# Swaps in a minibinder against a putative acetyltransferase

The target is a putative acetyltransferase from Actinomycetes.

Target sequence: MPQLTVPVVNVCRSYLRAIEEYQREGGYPDFDDLDVGEPKAFADYVARLRDDPRRKVEPWMAPMTLLWWVEGAEYLGRVSIWHWLAGPLAEAGHIGYDVRPSARGRGLATPMLAAALPHATRLGIDPALVTPRVTNVASRRVIENNGGQLVEEREGRLYFHLPTAGGS

Starting binder: MKVRVTRKGGNIYFIYSSDGRLIAAYLKEDGKLYVVDLSRPPITYDDIKLVAKLDPSKSDEELAEEILKIIER

The two are predicted to dock like this:
Amino acid sequence: MPQLTVPVVNVCRSYLRAIEEYQREGGYPDFDDLDVGEPKAFADYVARLRDDPRRKVEPWMAPMTLLWWVEGAEYLGRVSIWHWLAGPLAEAGHIGYDVRPSARGRGLATPMLAAALPHATRLGIDPALVTPRVTNVASRRVIENNGGQLVEEREGRLYFHLPTAGGS
Amino acid sequence: MKVRVTRKGGNIYFIYSSDGRLIAAYLKEDGKLYVVDLSRPPITYDDIKLVAKLDPSKSDEELAEEILKIIER
Repeated sequence: MPQLTVPVVNVCRSYLRAIEEYQREGGYPDFDDLDVGEPKAFADYVARLRDDPRRKVEPWMAPMTLLWWVEGAEYLGRVSIWHWLAGPLAEAGHIGYDVRPSARGRGLATPMLAAALPHATRLGIDPALVTPRVTNVASRRVIENNGGQLVEEREGRLYFHLPTAGGS
Repeated sequence: MKVRVTRKGGNIYFIYSSDGRLIAAYLKEDGKLYVVDLSRPPITYDDIKLVAKLDPSKSDEELAEEILKIIER
């Protein structure tokens, strides 16, 4: 019964453990040097994730909707949805996601991506572009399980068109 | 470091490392160079960072040279 929700403070303890997992794994710059363990710091961080002022800094920079995959007080993963694609975002795609390292291998990514599709539809995104690297076999399977259609492969990336309105 | 510049529609230069990772983008419309890290989705505001502004009226060859100097630092 996990749900996609806006960032919420009630998962603080679980999210702090996830930060440690991401830091040990590496490769997630938004977790590098992140120190939000104090209650006020976490609340401020959540508020910033809900309304990030950087969305207005560059004319090409789309708003980004960030959703957390949550079950009770447990943080399990996240989805980002870029409302439109310009500049560097053209290679990023509309939708990206991850499942926290300790929650992988439990089949959580497929239903998480499925839950994101109505959000993309409401933003006027159909189909969504999703661009996993060719080496990410698990992500390819998750996208295909949600009805993604491969339209191009180049530069070590797969370009999928993922229908958003037809997936209920 | 071996890098390759690919133009998209003449308005944006994508810079790739030798292993095919996108590492930077130059937007000719505003002359801004961004370092980009798309290695681990989801991509957030923390993965795209403005690092320089270069005169967009320069030739493609001059821009490529300047971009490479900045990225190799």

All structures and effects described here were predicted by computer, and none was measured in a laboratory.

## Trial 1: D46R/I48P

Binder Asp46, in a loop, formed a salt bridge with target Arg54 and lay near target Asp30, while binder Ile48 rested against the target's Trp60, Pro88 and Leu89. Predicted binding was much weaker than for the starting design, which remained the running best. The variant could not be placed reliably. Reversing a paired charge and replacing a hydrophobic side chain with rigid proline could each have been responsible.

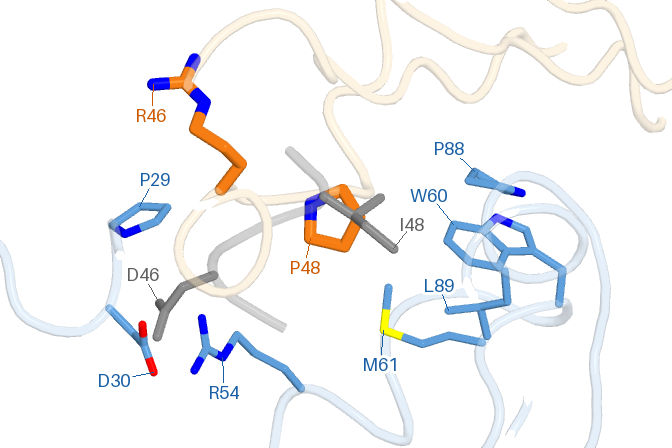
D46R/I48P laid onto the earlier pose near target Asp30, Arg54, Trp60 and Pro88, with old side chains gray, new ones orange and target residues blue. These views use one predicted model apiece and draw its polar contacts as dashes; the discussion ignores those that don't recur across predictions.

## Trial 2: S39A/Y45E

In the same binder loop, Ser39 had no lasting contact, whereas Tyr45 lay among target Asp52, Arg54, Arg55, Met61, Met64 and Trp82 and hydrogen-bonded to the target backbone. The swaps were expected to reduce affinity and were dropped. No dependable pose emerged. Glutamate may have been a poor substitute for a ring so close to Asp52, though it was not tested alone.

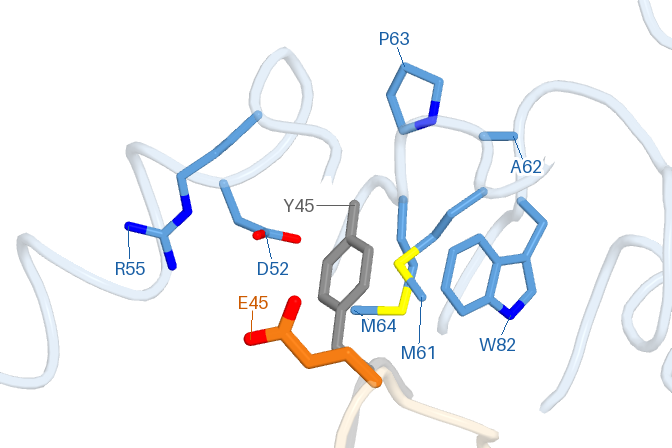
Y45E beside target Asp52, Arg55, Met64 and Trp82.

## Trial 3: N11Y/P42V

Binder Asn11, on the second strand, made no persistent contact, and loop residue Pro42 sat against target Arg78, Ser80, Gly96, Tyr97 and Asp98. Predicted binding was stronger, and this became the running best. Tyr11 did not engage the target either, but Val42 met Tyr28, Arg78 and Tyr97, and its backbone hydrogen-bonded to Tyr28. Removing proline frees a backbone NH, which may have helped, but neither swap was isolated.

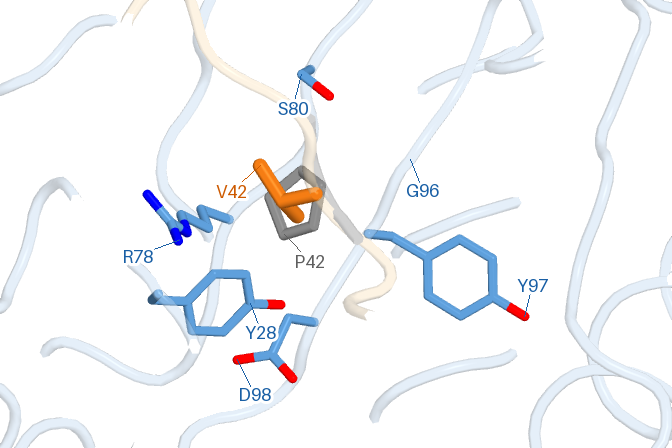
P42V with target Tyr28, Arg78 and Tyr97.

## Trial 4: G20Y/Y45R

Binder Gly20, in a loop, only grazed target Glu155, Gly156 and Arg157, while binder Tyr45 contacted target Asp52, Met61, Met64 and Trp82. Predicted affinity was essentially unchanged, so the running best stood. Tyr20 hydrogen-bonded to target Arg154. Arg45 kept contact with Trp82 and formed a salt bridge with Asp52, but left the methionines. Gains and losses may have cancelled.

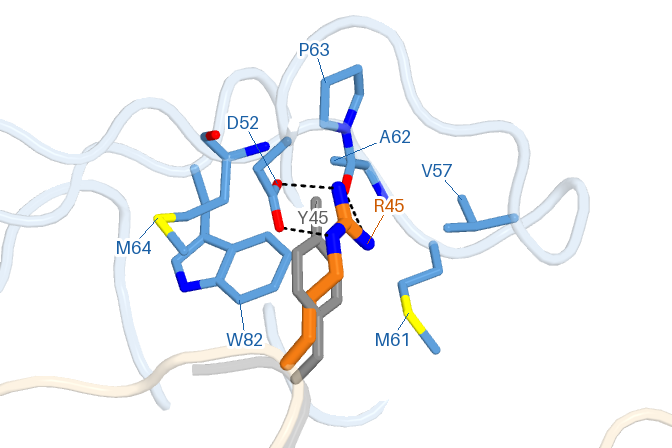
Y45R near target Asp52, Val57 and Trp82.

## Trial 5: G20D

Binder Gly20, at the fringe of the interface, was next swapped alone. The variant was predicted to bind more tightly and was carried forward. The pose shifted: the backbone of Asp20 hydrogen-bonded to target Arg133, binder Arg4 paired with target Glu91, and binder Tyr11 reached target Trp60. The benefit probably came from this reseating, since the new carboxylate formed no salt bridge itself.

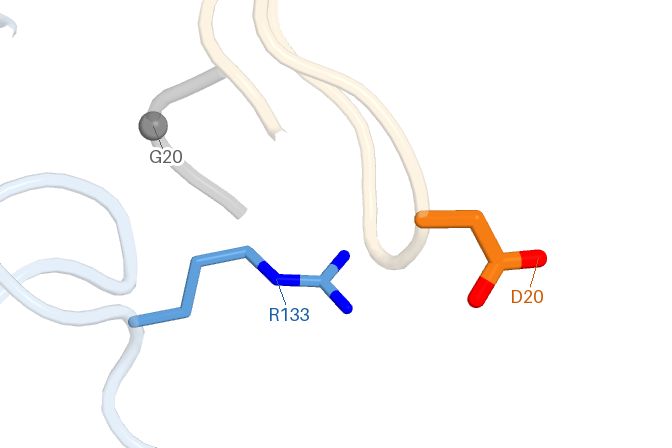
G20D near target Arg133, with the old binder laid onto the new pose.

## Trial 6: Y13L/S17Y

On the binder's second strand, Tyr13 covered target Trp60, Gly87 and Pro88, and Ser17 just brushed target Glu155. The predicted effect was positive, and both swaps joined the running best. Leu13 kept only Pro88, while Tyr17 lay against Glu155 and binder Tyr26 gained contact with Gly87. Moving bulk along the strand may have improved its fit.

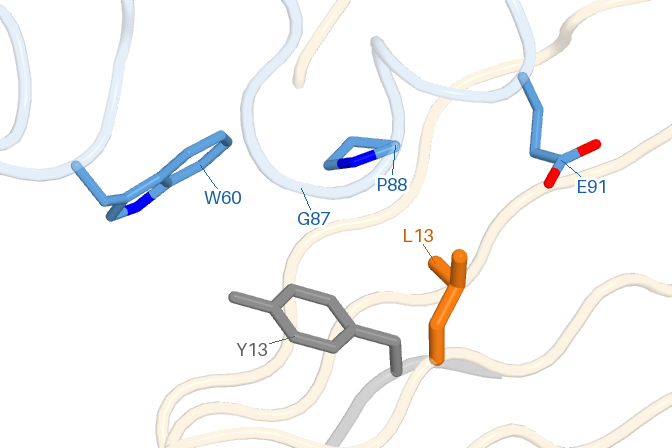
Y13L beside target Trp60, Gly87 and Pro88.

## Trial 7: V42D

Binder Val42 touched target Tyr28, Arg78, Tyr97 and Asp98. With aspartate there, predicted affinity was far lower, and valine stayed. The pose moved, and Asp42 formed a salt bridge with Arg78 and a hydrogen bond with Tyr28 but lost Tyr97 and Asp98. Taking a carboxylate out of water near Asp98 probably cost more than the salt bridge repaid.

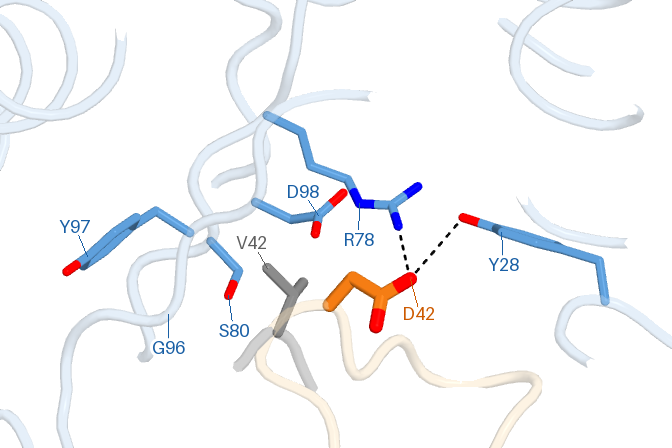
V42D among target Tyr28, Arg78, Tyr97 and Asp98.

## Trial 8: V42G/Y45R

Binder Val42 still occupied the site by target Arg78 and Tyr97, and binder Tyr45 met target Asp52, Val57, Pro63, Met64 and Trp82. The pair was expected to reduce affinity sharply and was discarded. Gly42 hardly reached target Gly96. Arg45 paired with Asp52 but lost Met64 and approached the like charge of target Arg55. Arginine had been tolerated in trial 4, so loosening both parts of the loop together may have been the problem.

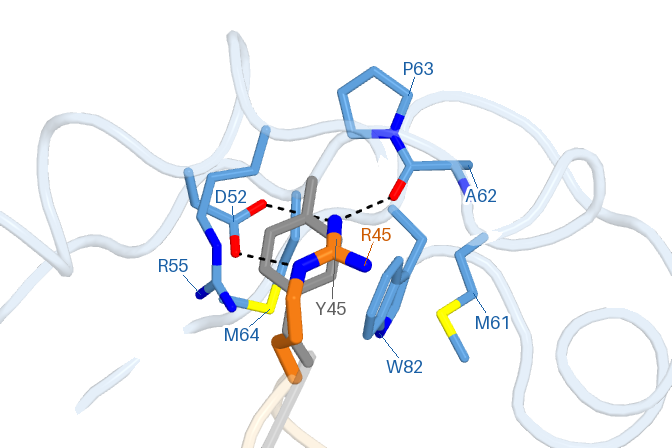
Y45R near target Asp52, Arg55 and Trp82.

## Trial 9: L22M/Y26V

On the binder's third strand, Leu22 touched target Arg157, and Tyr26 lay over target Trp60, Gly87 and Pro88. Predicted binding was stronger, giving a new running best. Met22 reached target Glu91 as well as Arg157. Val26 kept Trp60 and Pro88, while binder Tyr11 settled against Trp60 and hydrogen-bonded to the backbone of Gly87. The smaller valine may have made room for that ring, although the swaps were not separated.

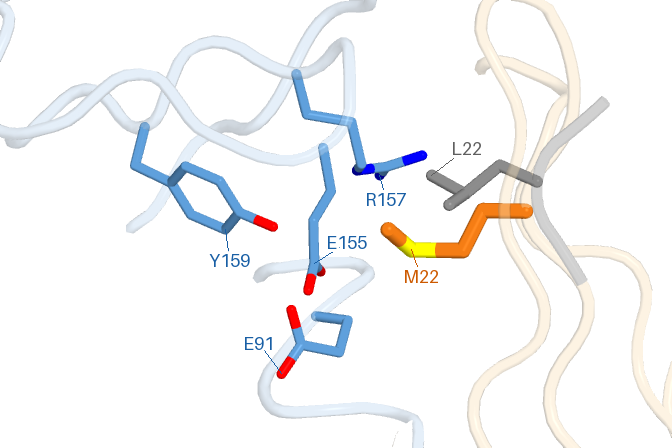
L22M with target Glu91 and Arg157.

## Trial 10: I15M/I43P

Binder Ile15, on the second strand, skimmed target Glu91, and the backbone of loop residue Ile43 hydrogen-bonded to target Trp82. The variant was predicted to bind more weakly and was set aside. Met15 leaned on Glu91 and Pro43 kept the hydrogen bond, so the local contacts did not explain the decline. Elsewhere, binder Leu38 lost its backbone bond to target Arg157.

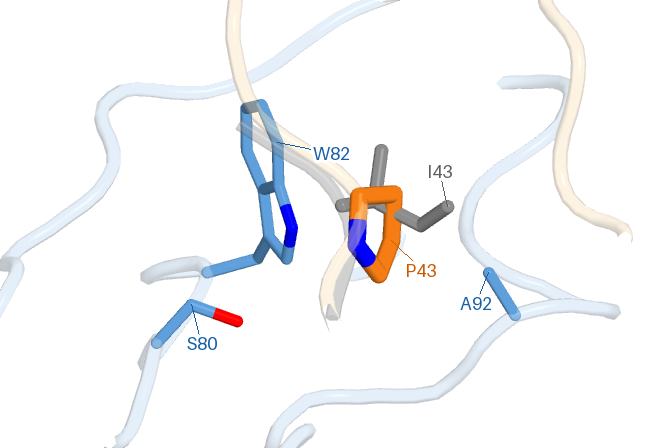
I43P near target Ser80, Trp82 and Ala92.

## Trial 11: A24V

Binder Ala24, on the third strand, rested on target Pro88. Valine made no appreciable difference to predicted binding and was not kept. It touched the same proline while binder Leu13 lost that contact, suggesting that the added bulk merely redistributed the packing.

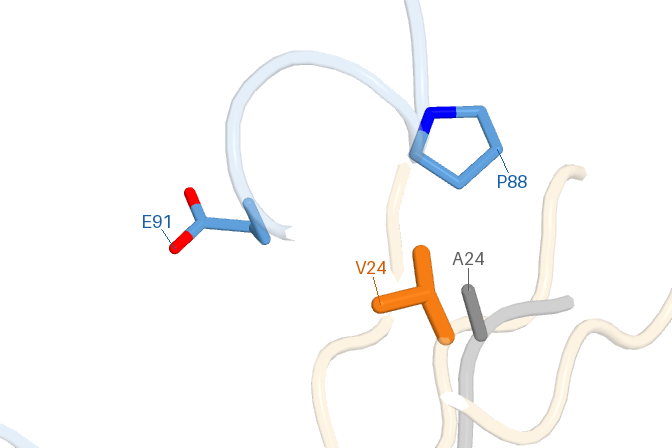
A24V beside target Pro88 and Glu91.

## Trial 12: L13H/M22Q

Binder Leu13 contacted target Gly87 and Pro88, and binder Met22 spanned target Glu91 and Arg157. The predicted effect was neutral, leaving the running best in place. His13 retained both partners, while Gln22 gave up Glu91 and hydrogen-bonded to Arg157. These positions apparently tolerated polar side chains of similar size.

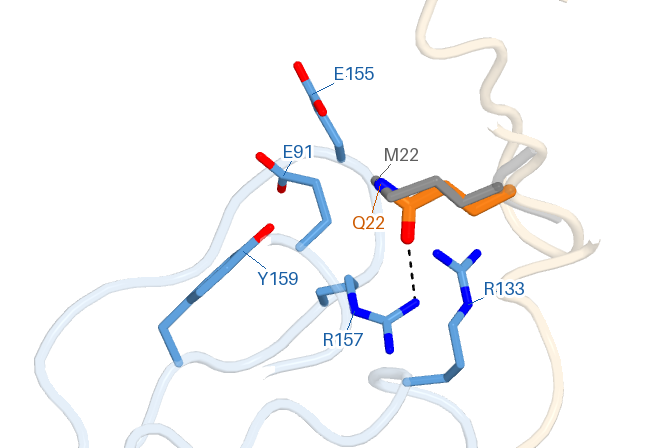
M22Q near target Glu91 and Arg157.

## Trial 13: K28L/I43V

Binder Lys28, on the third strand, formed a salt bridge with target Glu58, and binder Ile43 held target Trp82 through its backbone. Predicted affinity stayed about level, and neither swap was adopted. Val43 kept that bond and touched target Ala92. Leu28 still lay against Glu58, whose charge was now met by binder Lys32, perhaps compensating for the lost lysine.

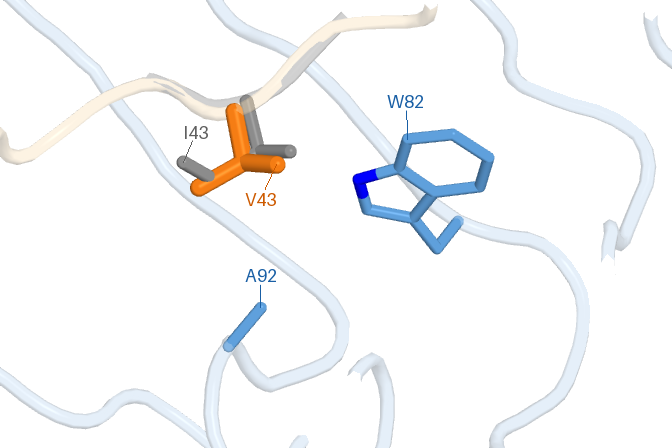
I43V with target Trp82 and Ala92.

## Trial 14: Y11V/R21W

Binder Tyr11 lay against target Trp60 and hydrogen-bonded to the Gly87 backbone, while binder Arg21 only glanced off target Arg133. Predicted binding was much the same, and the running best stood. Val11 scarcely reached Trp60, and Trp21 remained peripheral. The tyrosine's contacts thus seemed dispensable, which cautioned against crediting them for trial 9.

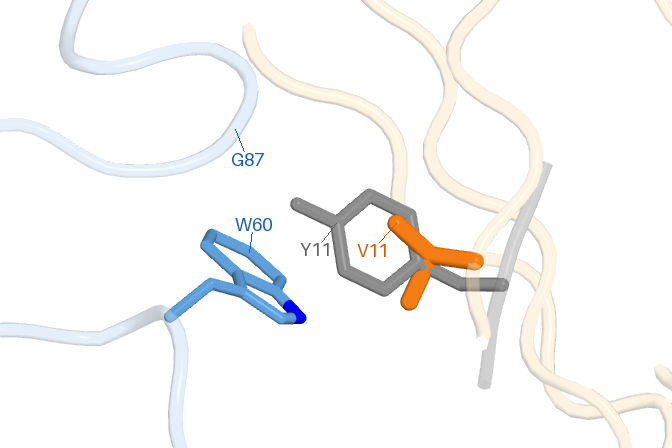
Y11V near target Trp60 and Gly87.

## Trial 15: V42G

Binder Val42, now against target Arg78, Tyr97 and Asp98, was swapped alone. No real change in affinity was predicted, and valine was retained. Gly42 made only faint contacts, but binder Arg40 gained a salt bridge with Asp98 and the binder's Ile43 backbone bonded to target Ser80. Unlike in trial 8, Tyr45 was present and may have steadied the loop, though the background also differed.

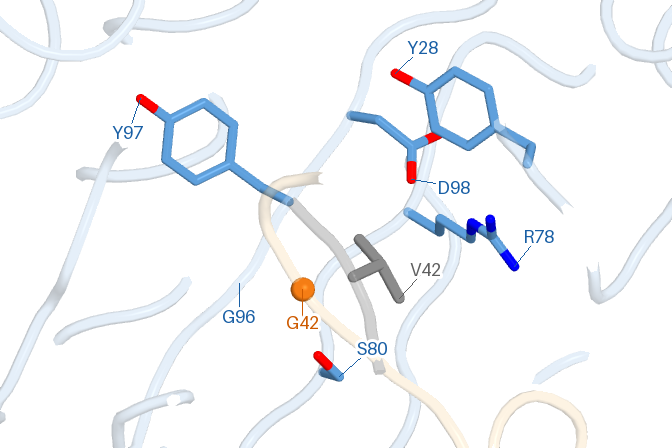
V42G near target Ser80, Gly96, Tyr97 and Asp98.

## Trial 16: D19T

Binder Asp19, in a loop, hydrogen-bonded to target Arg133 through its backbone. The predicted effect was negligible, and the swap was left out. Thr19 made the same bond, which presumably did not depend on the side chain's charge.

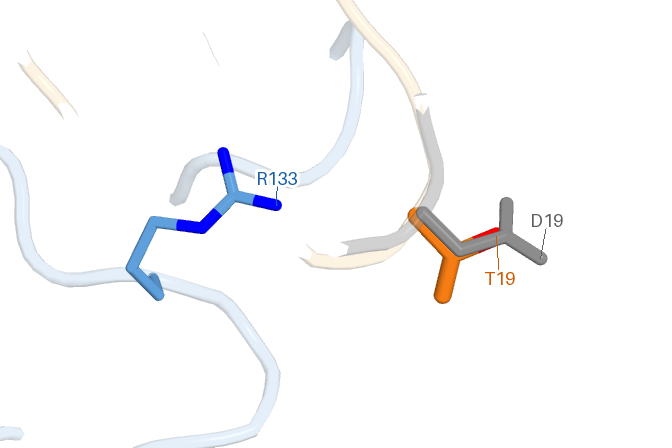
D19T beside target Arg133.

## Trial 17: V42G/I43P

Binder Val42 met target Arg78, Tyr97 and Asp98, and its neighbor Ile43 bonded to target Trp82. The variant was predicted to bind about as tightly as the running best and did not replace it. Gly42 made little contact, while Pro43 preserved the backbone bond and touched target Ala92. Proline was tolerated here, hinting that the loss in trial 10 involved I15M or that particular pairing.

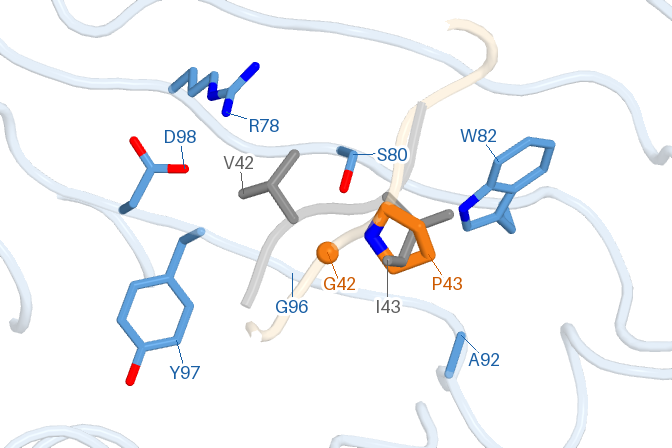
V42G/I43P near target Ser80, Trp82, Ala92 and Gly96.

## Trial 18: L13V/V42A

Binder Leu13 lay on target Gly87 and Pro88, and binder Val42 on target Arg78, Tyr97 and Asp98. Predicted affinity held steady, and the swaps were not taken up. Val13 kept Gly87, and Ala42 nestled against target Gly96 and Tyr97. Both sites appeared to accept smaller nonpolar side chains.

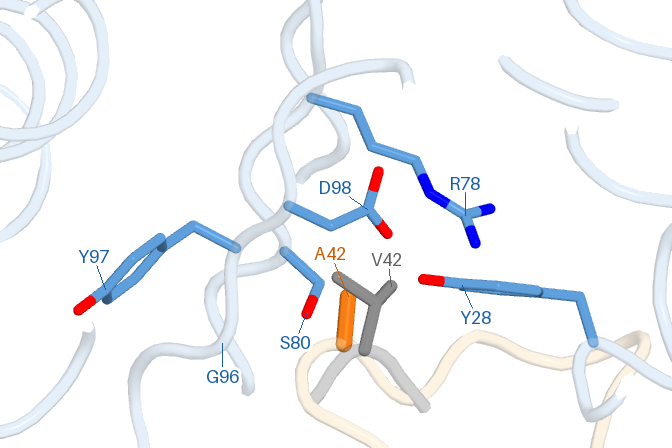
V42A with target Gly96 and Tyr97.

## What the target wants from a binder

The overall best came from trial 9 and carried N11Y/Y13L/S17Y/G20D/L22M/Y26V/P42V. It was predicted to bind far more tightly than the starting design, with a confidently modelled interface.

Final binder: MKVRVTRKGGYILFIYYSDDRMIAAVLKEDGKLYVVDLSRPVITYDDIKLVAKLDPSKSDEELAEEILKIIER

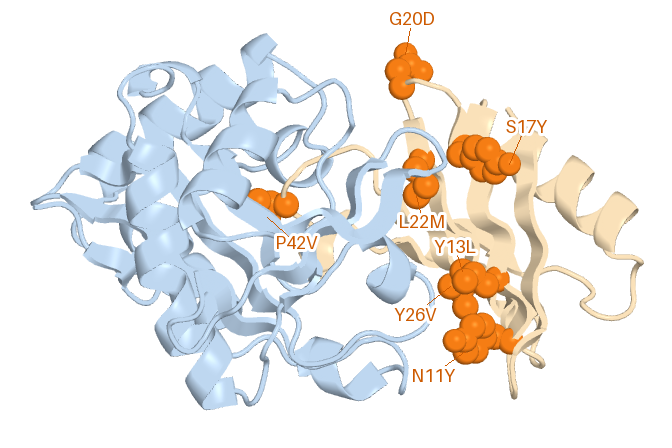
The final complex, with the target pale blue, the binder pale orange and side chains that differ from the start as orange spheres.

The predictions favored a binder whose sheet covered target Trp60, Gly87 and Pro88 with modest side chains, such as Leu13, Ala24 and Val26, alongside the ring of Tyr34. Toward target Glu91, Glu155 and Arg157, they favored a design combining the positive Arg4, aromatic Tyr17 and flexible Met22. Binder Asp20, whose backbone met target Arg133, was the only swap to raise predicted affinity alone.

In the binder's long loop, the predictions favored tyrosine at 45 against target Met64 and Trp82, and a small, uncharged residue at 42. Position 43 bonded through its backbone and could accept several side chains. Binder Asp46, paired with target Arg48 and Arg54, and Ile48, against target Trp60 and Met61, appeared worth preserving, though they were only changed together.

The changes to avoid, by these predictions, were aspartate at 42 and the pairs D46R/I48P, V42G/Y45R, S39A/Y45E and I15M/I43P. A new salt bridge was no guarantee of higher predicted affinity when it came at the expense of the surrounding fit.